User: The target is flagellar biosynthesis protein FlgN from Clostridium: MEEKIKQSLKEEIKVLKELLNLLDDQHEFISFKKTFELDKIAIDIEEKCKELAHKEMARRNLIGNTSMKEFIANTKDEELKSVYKEATDLLEEIKLQKDSNDMLIKQVISLTTNMLSILNPDRTPKTYGPYGRR

The starting nanobody, numbered sequentially along its chain, is: QVQLQESGGGLVQAGGSLRLSCTTSGFSSSINFPSWFRQAPGEEREFVGRIRIYFGFARYADSVKGRFTISRDNAKNTFYLQMNSLKTEDTAVYYCAAGKFGPAIKYWGQGTQVTVSS

Predicted structure:
């Protein structure tokens, strides 16, 4: 049981790392306003989330009615505890990066909306370039 | 305020190695996205590499893959660019840079000269 759960978590960690890498790419594409790359990465992220959901379902089927937290609290397998901590730390990192990407998108939208809400001559010099050119 | 300062630049023969350092100060927390850029005379600044410290993901420009490595020291206030198998085309001013909440750059260093002689 513990060995199967450990292997399942290691497979989930691989998928989580791939998802985090896609979120990092998304952050850069937002900054550079790379519209075509943004459309493609959204598809890649969605497909990675589906892959993650399959891995999570497989792990839940292995553990049955026991929560992962309870299972980890009762194990003596130190490697399993370490793998679980890596998975939970990685999930938190993914949440932080997703929140950062969402905030960056809102900043880009807000700048555009402010310019449109001022339907008069441009009040700021056009001295800044697109996000991410620097 | 936040500051990045490069050191370790200099003259080196082709085929040689050099390690650049970037010292960070004025941060309340560690930099998670250290980056390196370079600019040769008359050219635009170009991306060299980036690492995400947490979980160790790295990306490098194709021109430096396999030769350059980014790392951070255990004290978390200095990050490095290890440059091996240097070529004359690597001659440039090298800038350390960092993102705050993601890979997009928010902070820049002042630059250090690297000159690779044949």
């Amino acid at each position: 049981m513990e060995e199967k759960i450990k292997q399942s978590l290691k497979e989930e960690i691989k998928v989580l790392k791939e998802l985090l890498n896609l979120l990092d790419d998304q952050h850069e594409f937002i900054s550079f306003k790379k519209t075509f790359e943004l459309d493609k990465i959204a598809i890649d992220i969605e497909e990675k989330c589906k892959e993650l959901a399959h891995k999570e379902m497989a792990r839940r089927n292995l553990i049955g009615n026991t929560s992962m937290k309870e299972f980890i609290a009762n194990t003596k397998d130190e490697e399993l505890k370490s793998v679980y901590k890596e998975a939970t730390d990685l999930l938190e990192e993914i949440k932080l990066q997703k929140d950062s990407n969402d905030m960056l998108i809102k900043q880009v939208i807000s700048l555009t909306t402010n310019m449109l809400s001022i339907l008069n001559p441009d009040r700021t010099p056009k001295t800044y370039g697109p996000y991410g050119r620097r | 305020q936040v500051q990045l300062q490069e050191s370790g630049g200099g003259l080196v023969q082709a085929g040689g190695s050099l390690r650049l350092s970037c010292t960070t100060s004025g941060f309340s927390s560690s930099i998670n996205f250290p980056s390196w850029f370079r600019q040769a005379p008359g050219e635009e600044r170009e991306f060299v590499g980036r690492i995400r410290i947490y979980f160790g993901f790295a990306r490098y420009a194709d021109s430096v893959k396999g030769r350059f490595t980014i790392s951070r020291d255990n004290a978390k206030n200095t990050f490095y660019l290890q440059m091996n198998s240097l070529k004359t085309e690597d001659t440039a001013v090298y800038y350390c840079a960092a993102g705050k909440f993601g890979p997009a750059i928010k902070y820049w260093g002042q630059g250090t000269q690297v000159t690779v002689s044949s």

All structures and binding effects here are computed, and none is measured.

The first variant makes the binder substitutions F33H, R52M, F57Q and P103K. Binder Arg52 forms salt bridges with target Asp24 and Glu93, Phe57 rests on target Lys17 and Leu20, Pro103 meets target Asp24, His27 and Glu28, and Phe33 only grazes the surface. Is this a gain or a loss for binding?

Model: A large predicted loss, with no reliable bound pose. Removing the Arg52 salt bridges is a plausible cause, though the substitutions cannot be separated.

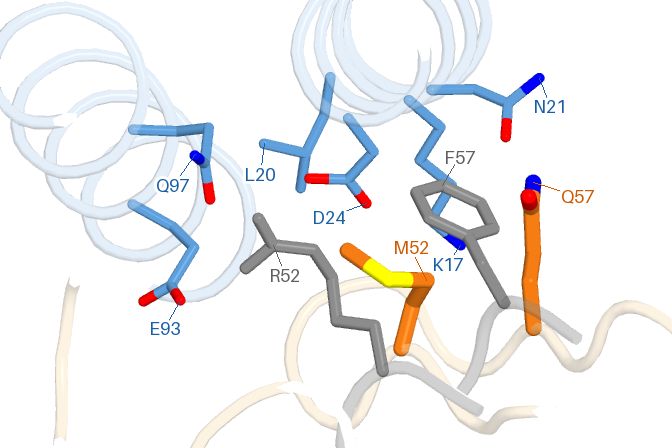
R52M and F57Q laid onto the starting pose, with old side chains gray, new ones orange, and target residues including Lys17, Asp24 and Glu93 blue. Only one of the repeated predictions is pictured each time, with dashes for its possible hydrogen bonds; only those that persist from model to model count as bonds in the text.

User: In the starting binder, Asn32 brushes target Glu93, Tyr54 lies against it, and Phe55 covers target Asp89, Leu90 and Glu93. Rate N32S, Y54F and F55L together: helps, hurts, or neutral?

Model: Hurts badly in the prediction, which cannot place the binder with confidence. Leucine may cover that patch less well than a ring. The starting design remains the baseline.

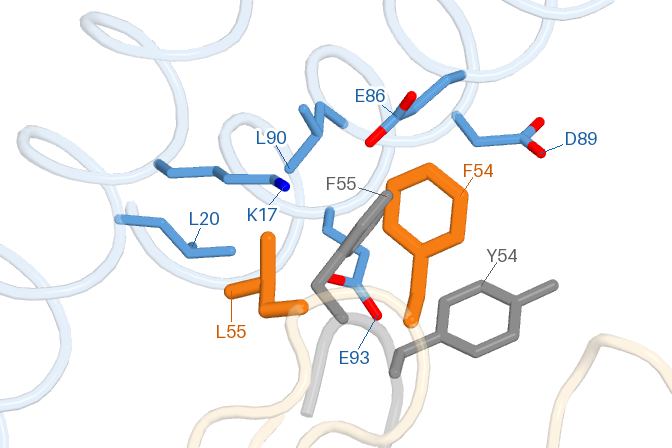
F55L and Y54F beside target Asp89, Leu90 and Glu93.

User: In what direction, if any, would F57L alone move binding, given that binder Phe57 sits on target Lys17 and Leu20?

Model: Upward, as modelled, making this the baseline. Leu57 keeps both partners. Binder framework residues Phe37 and Phe47 now reach target Phe32 and Glu28 respectively, although hydrogen bonds from binder Arg59 and Phe101 disappear. The smaller side chain may let the nanobody settle differently.

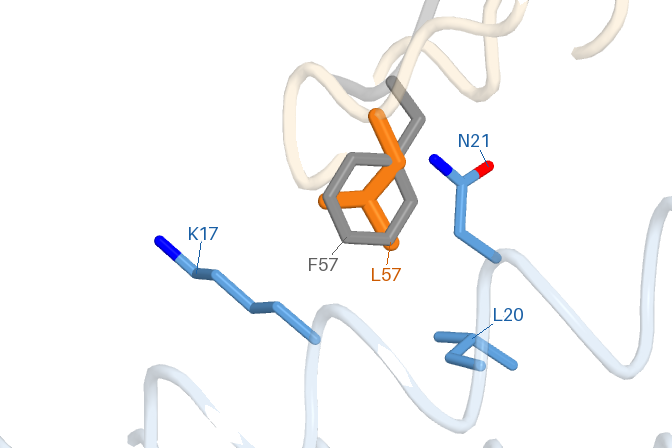
F57L with target Lys17, Leu20 and Asn21.

User: Binder Arg59 forms a salt bridge with target Asp25, and Ala104 skims target His27. Are R59N and A104E tolerated without loss of affinity?

Model: No, predicted affinity falls sharply, and no dependable pose emerges. Removing a positive charge while adding a negative one probably suits this acidic surface poorly.

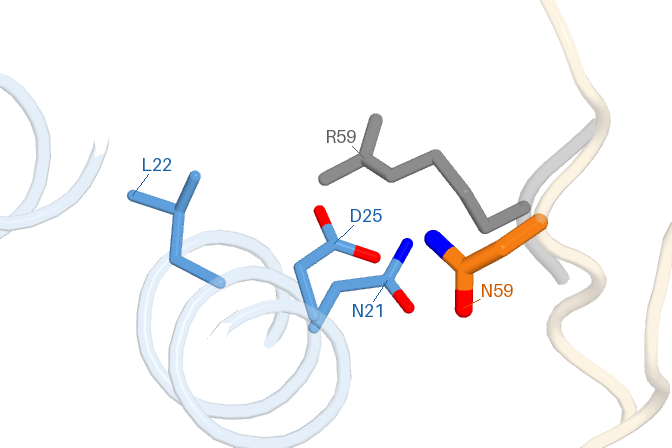
R59N laid onto the baseline pose, near target Asn21, Leu22 and Asp25.

User: In CDR2, Phe55 touches target Leu20, Asp89, Leu90 and Glu93, Leu57 meets target Lys17 and Leu20, and Arg59 pairs with target Asp25. Is the F55W, L57W and R59W variant a gain or a loss?

Model: Seemingly a heavy loss, with no convincing modelled complex. The tryptophans may crowd the target's helices, and none can replace the salt bridge.

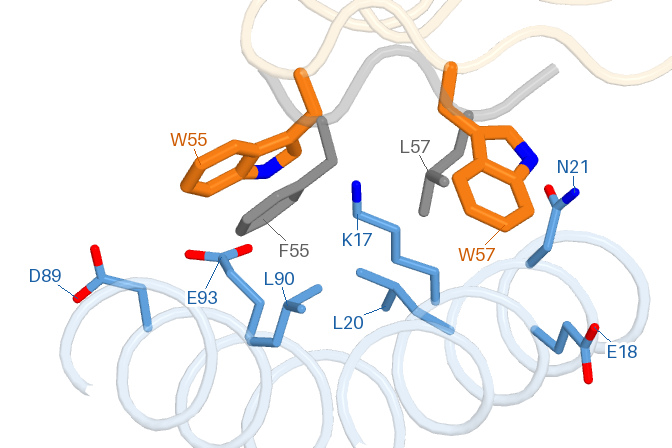
F55W and L57W laid onto the baseline pose, near target Lys17, Leu20, Leu90 and Glu93.

User: The backbone of binder Ala58 hydrogen-bonds to target Asn21. In CDR3, Phe101 and Gly102 lack steady contacts, while Pro103 grazes target His27 and Gln97. How do A58T, F101L, G102F and P103E rate?

Model: They help, by prediction, and all join the baseline. Thr58 keeps the backbone bond, and Leu101 meets target Leu96 and Ser100. Phe102 lies across target Asp99, Ser100 and Met103. Backbone hydrogen bonds link binder Phe102, Glu103 and Ile105 to target Ser100, His27 and Ser31 respectively. Fuller engagement of CDR3 likely explains the gain, though no substitution can take sole credit.

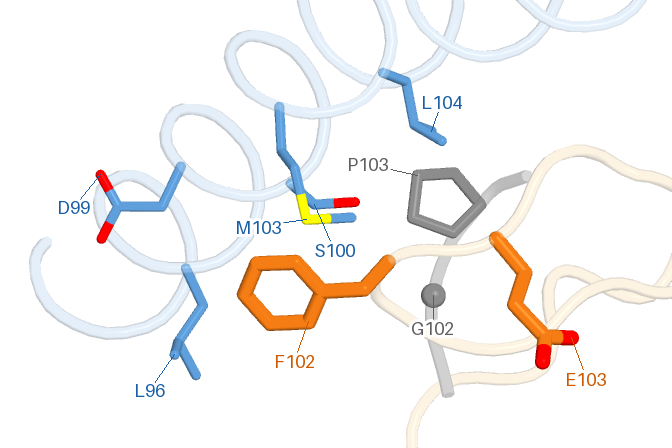
G102F and P103E near target Asp99, Ser100 and Met103, with the old binder laid onto the new pose.

User: Binder Asn32 and Tyr54 now have no steady partners, and Ala104 touches target Ser31. Which way would N32A, Y54S and A104L move binding?

Model: Upward in the prediction, so these carry forward. Ser54 hydrogen-bonds to target Glu93, and binder Leu104 reaches Ile30, Ser31 and Leu104 of the target. Ala32 has no lasting contact. Both a small hydroxyl beside an acid and a longer hydrophobic side chain could contribute.

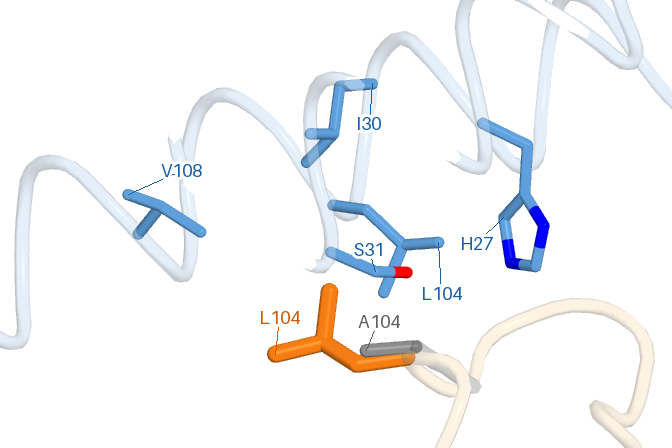
A104L among target Ile30, Ser31, Leu104 and Val108.

User: Neither Gly99 nor Lys106 of the binder touches the target consistently. Are G99F and K106P tolerated?

Model: Yes, with computed affinity about unchanged, so the baseline stays. Phe99 lies against target His27, Glu28 and Phe32, while Pro106 brushes target Ser31 and Phe32. Binder Phe33, Leu104 and Ile105 give up some packing, perhaps offsetting the new ring.

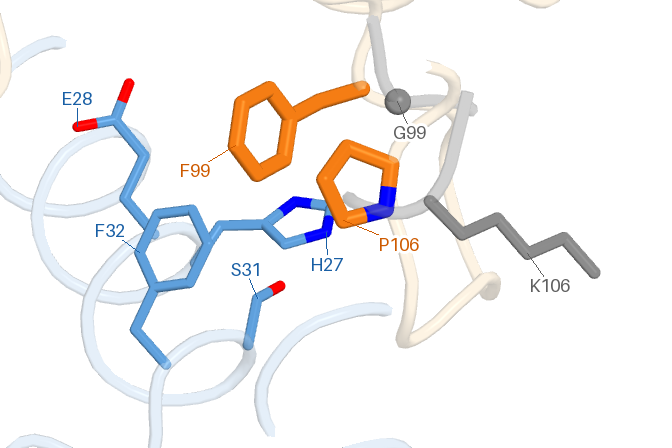
G99F and K106P with target His27, Glu28, Ser31 and Phe32.

User: Binder Leu57 covers target Lys17 and Leu20, Phe102 the patch around target Met103, and Leu104 the patch around target Ile30. Do L57Y, F102S and L104N amount to a gain or a loss?

Model: A large expected loss, leaving no trustworthy pose. Serine and asparagine probably cannot supply the hydrophobic packing of CDR3, and tyrosine may be too bulky at 57.

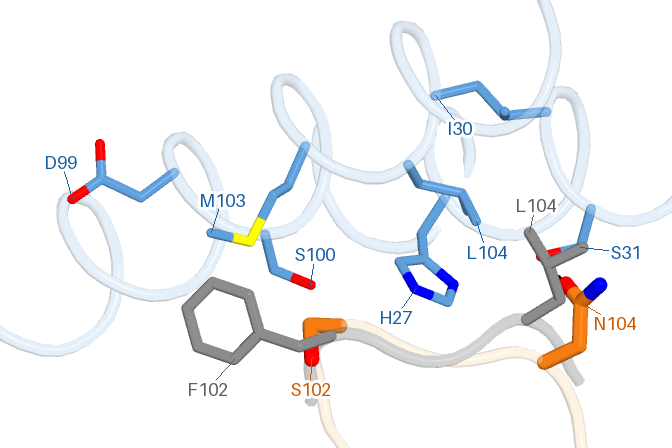
F102S and L104N near target Ile30, Ser100, Met103 and Leu104.

User: Binder Arg50 forms salt bridges with target Asp25 and Glu28, Leu101 touches target Leu96 and Gln97, and the Glu103 backbone bonds to target His27. Rate R50Q, L101H and E103Y: helps, hurts, or neutral?

Model: Hurts severely, as computed, and the binder's placement is uncertain. Neutral glutamine cannot balance those acids, which is a likely factor, though the other substitutions may matter too.

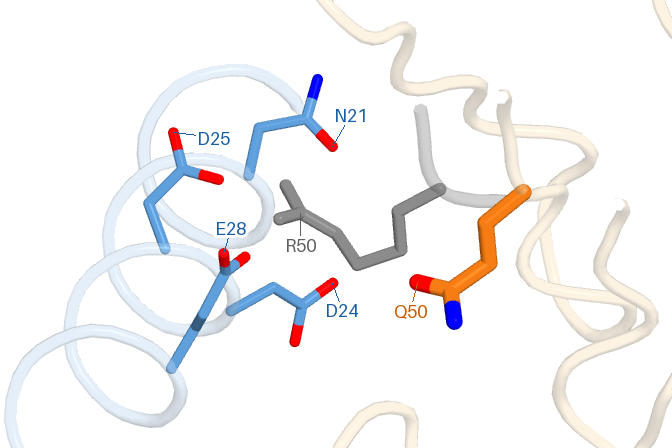
R50Q with target Asn21, Asp24, Asp25 and Glu28.

User: Binder Ser54 bonds to target Glu93. Ile105 nestles against target His27, Glu28, Ser31 and Phe32, with a backbone bond to Ser31. In what direction would S54G and I105E move binding?

Model: Steeply downward, the prediction says. Neither new residue holds a contact, and binder Glu103 loses its backbone bond to target His27. Glycine lacks the hydroxyl, while glutamate is probably unwelcome beside target Glu28 and Phe32.

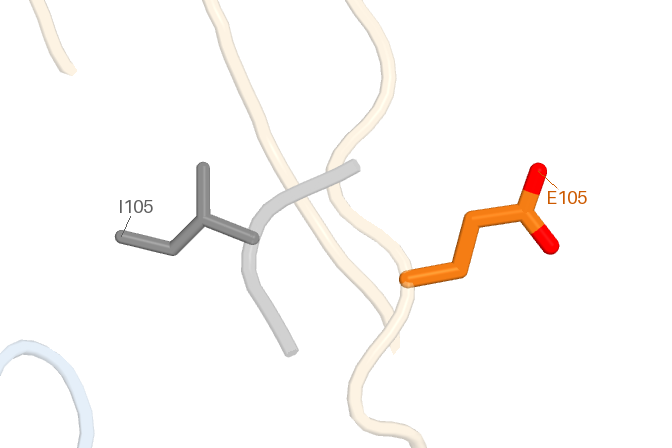
I105E, with the old binder laid onto the new pose and no target residue near enough to draw.

User: Binder Phe55 contacts target Glu86, Asp89, Leu90 and Glu93, while Thr58 and Glu103 make backbone bonds to target Asn21 and His27. Are F55H, T58N and E103F tolerated without loss of affinity?

Model: No, much of the predicted affinity is lost. His55 touches target Leu90 and hydrogen-bonds to target Glu93, but Asn58 and Phe103 make only glancing contacts. Narrower packing and the missing backbone bonds may outweigh the new interactions.

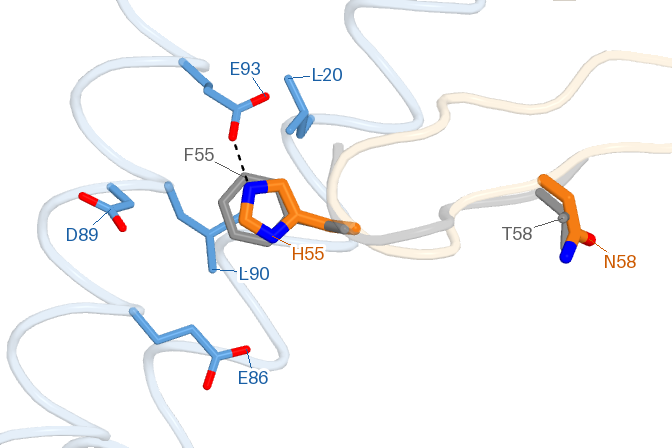
F55H and T58N with target Glu86, Asp89, Leu90 and Glu93.

User: I105Q alone replaces the binder isoleucine lying on target His27, Glu28, Ser31 and Phe32. Gain or loss?

Model: A predicted loss. Gln105 merely skims target Glu28 and Phe32, the backbone bond to target Ser31 goes, and neighboring CDR3 contacts loosen. Since uncharged glutamine also does worse, this spot seems to need hydrophobic packing, beyond simply avoiding a negative charge.

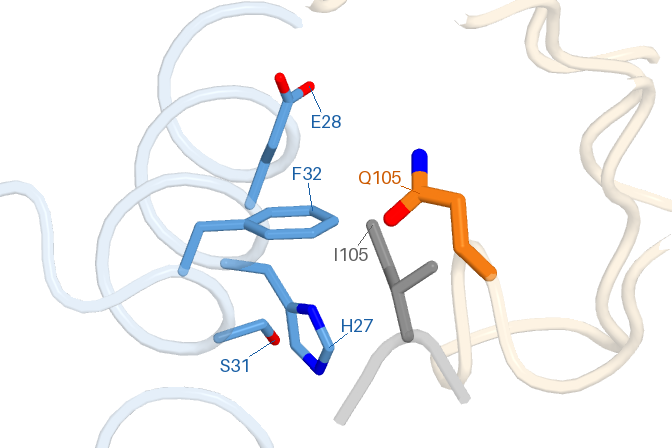
I105Q beside target His27, Glu28, Ser31 and Phe32.

User: Binder Pro34 and Gly99 have no steady target contacts. Does P34L with G99F help, hurt, or do neither?

Model: It helps in the model and becomes the baseline. Phe99 again meets target His27, Glu28 and Phe32. Leu34 has no steady partner, but binder Phe33 now leans on target Glu28, and Ser35 hydrogen-bonds to it. Because G99F was neutral alongside K106P, replacing Pro34 may help by freeing CDR1, or keeping Lys106 may matter.

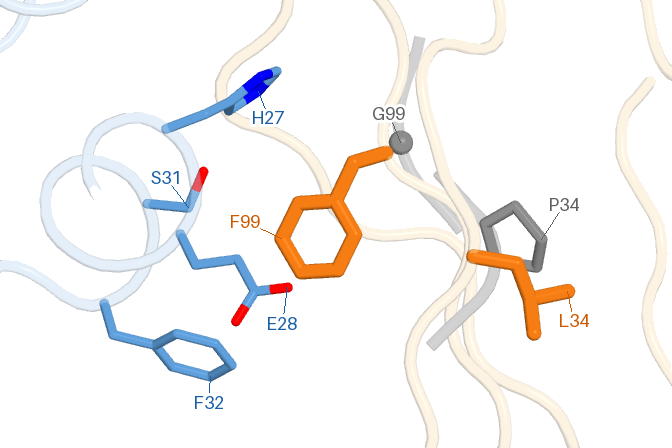
G99F and P34L with target His27, Glu28, Ser31 and Phe32.

User: Binder Ala32 grazes target Gln97, and Phe55 rests on target Asp89, Leu90 and Glu93. Which way, if any, would A32V and F55Y move binding?

Model: Predicted binding stays about level, and the baseline holds. Val32 still grazes target Gln97, while Tyr55 keeps only target Leu90. The contacts do not explain why that reduced packing costs so little.

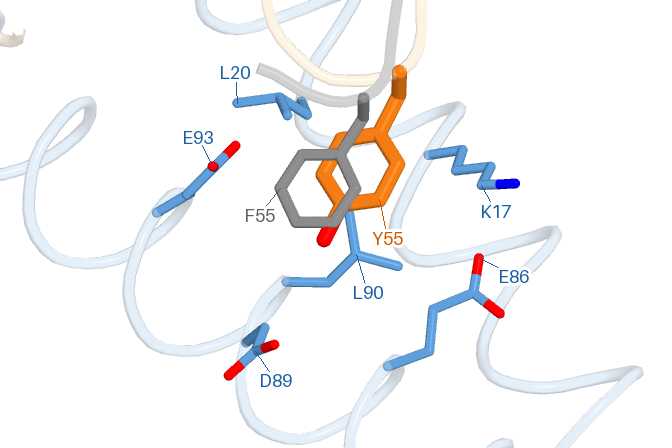
F55Y near target Asp89, Leu90 and Glu93.

User: Binder Phe33 sits against target Asp24, His27 and Glu28. Is F33W tolerated?

Model: Yes, with modelled affinity essentially unchanged, so Phe33 stays. Trp33 keeps those partners, reaches target Gln97 and hydrogen-bonds to target Glu28. Binder Arg50 and Phe99 lose some contacts, possibly cancelling the benefit.

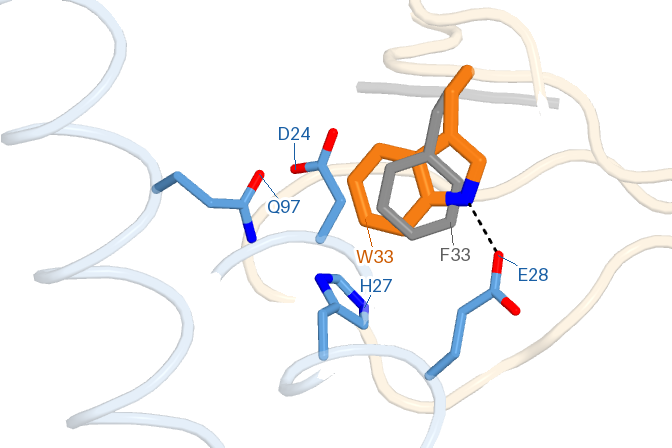
F33W with target Asp24, His27, Glu28 and Gln97.

User: Which design is best overall?

Model: The one carrying N32A, P34L, Y54S, F57L, A58T, G99F, F101L, G102F, P103E and A104L. It is predicted to bind far better than the start, with a confidently modelled interface: QVQLQESGGGLVQAGGSLRLSCTTSGFSSSIAFLSWFRQAPGEEREFVGRIRISFGLTRYADSVKGRFTISRDNAKNTFYLQMNSLKTEDTAVYYCAAFKLFELIKYWGQGTQVTVSS

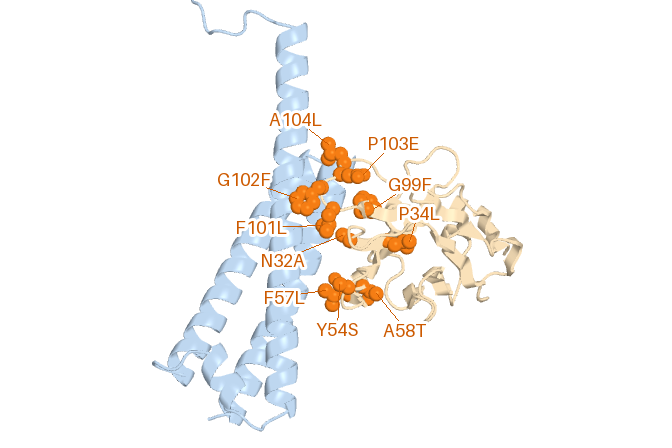
The final complex, with the target pale blue, the binder pale orange and side chains that differ from the start as orange spheres.

User: What does this target want from a binder?

Model: The predictions favor positive charge against its acidic helices: binder Arg50, Arg52 and Arg59 together pair with target Asp24, Asp25, Glu28 and Glu93. Nearby, they favor serine at binder position 54, phenylalanine or tyrosine at 55, and leucine over phenylalanine at 57.

They also favor a hydrophobic CDR3. Binder Phe99 covers target His27, Glu28 and Phe32, while binder Leu101, Phe102 and Leu104 follow the helix from target Leu96 to Val108. Isoleucine is preferred at 105, though that comparison predates Phe99. An aromatic ring at binder position 33 and framework residues Phe37, Phe47 and Trp108 complete the packing.

Variants that remove the arginines, make the hydrophobic CDR3 positions polar or fill CDR2 with tryptophans all fare worse in the predictions, so these are the changes to avoid. Most come in combinations, and only the conclusions for positions 33, 57 and 105 rest on single substitutions.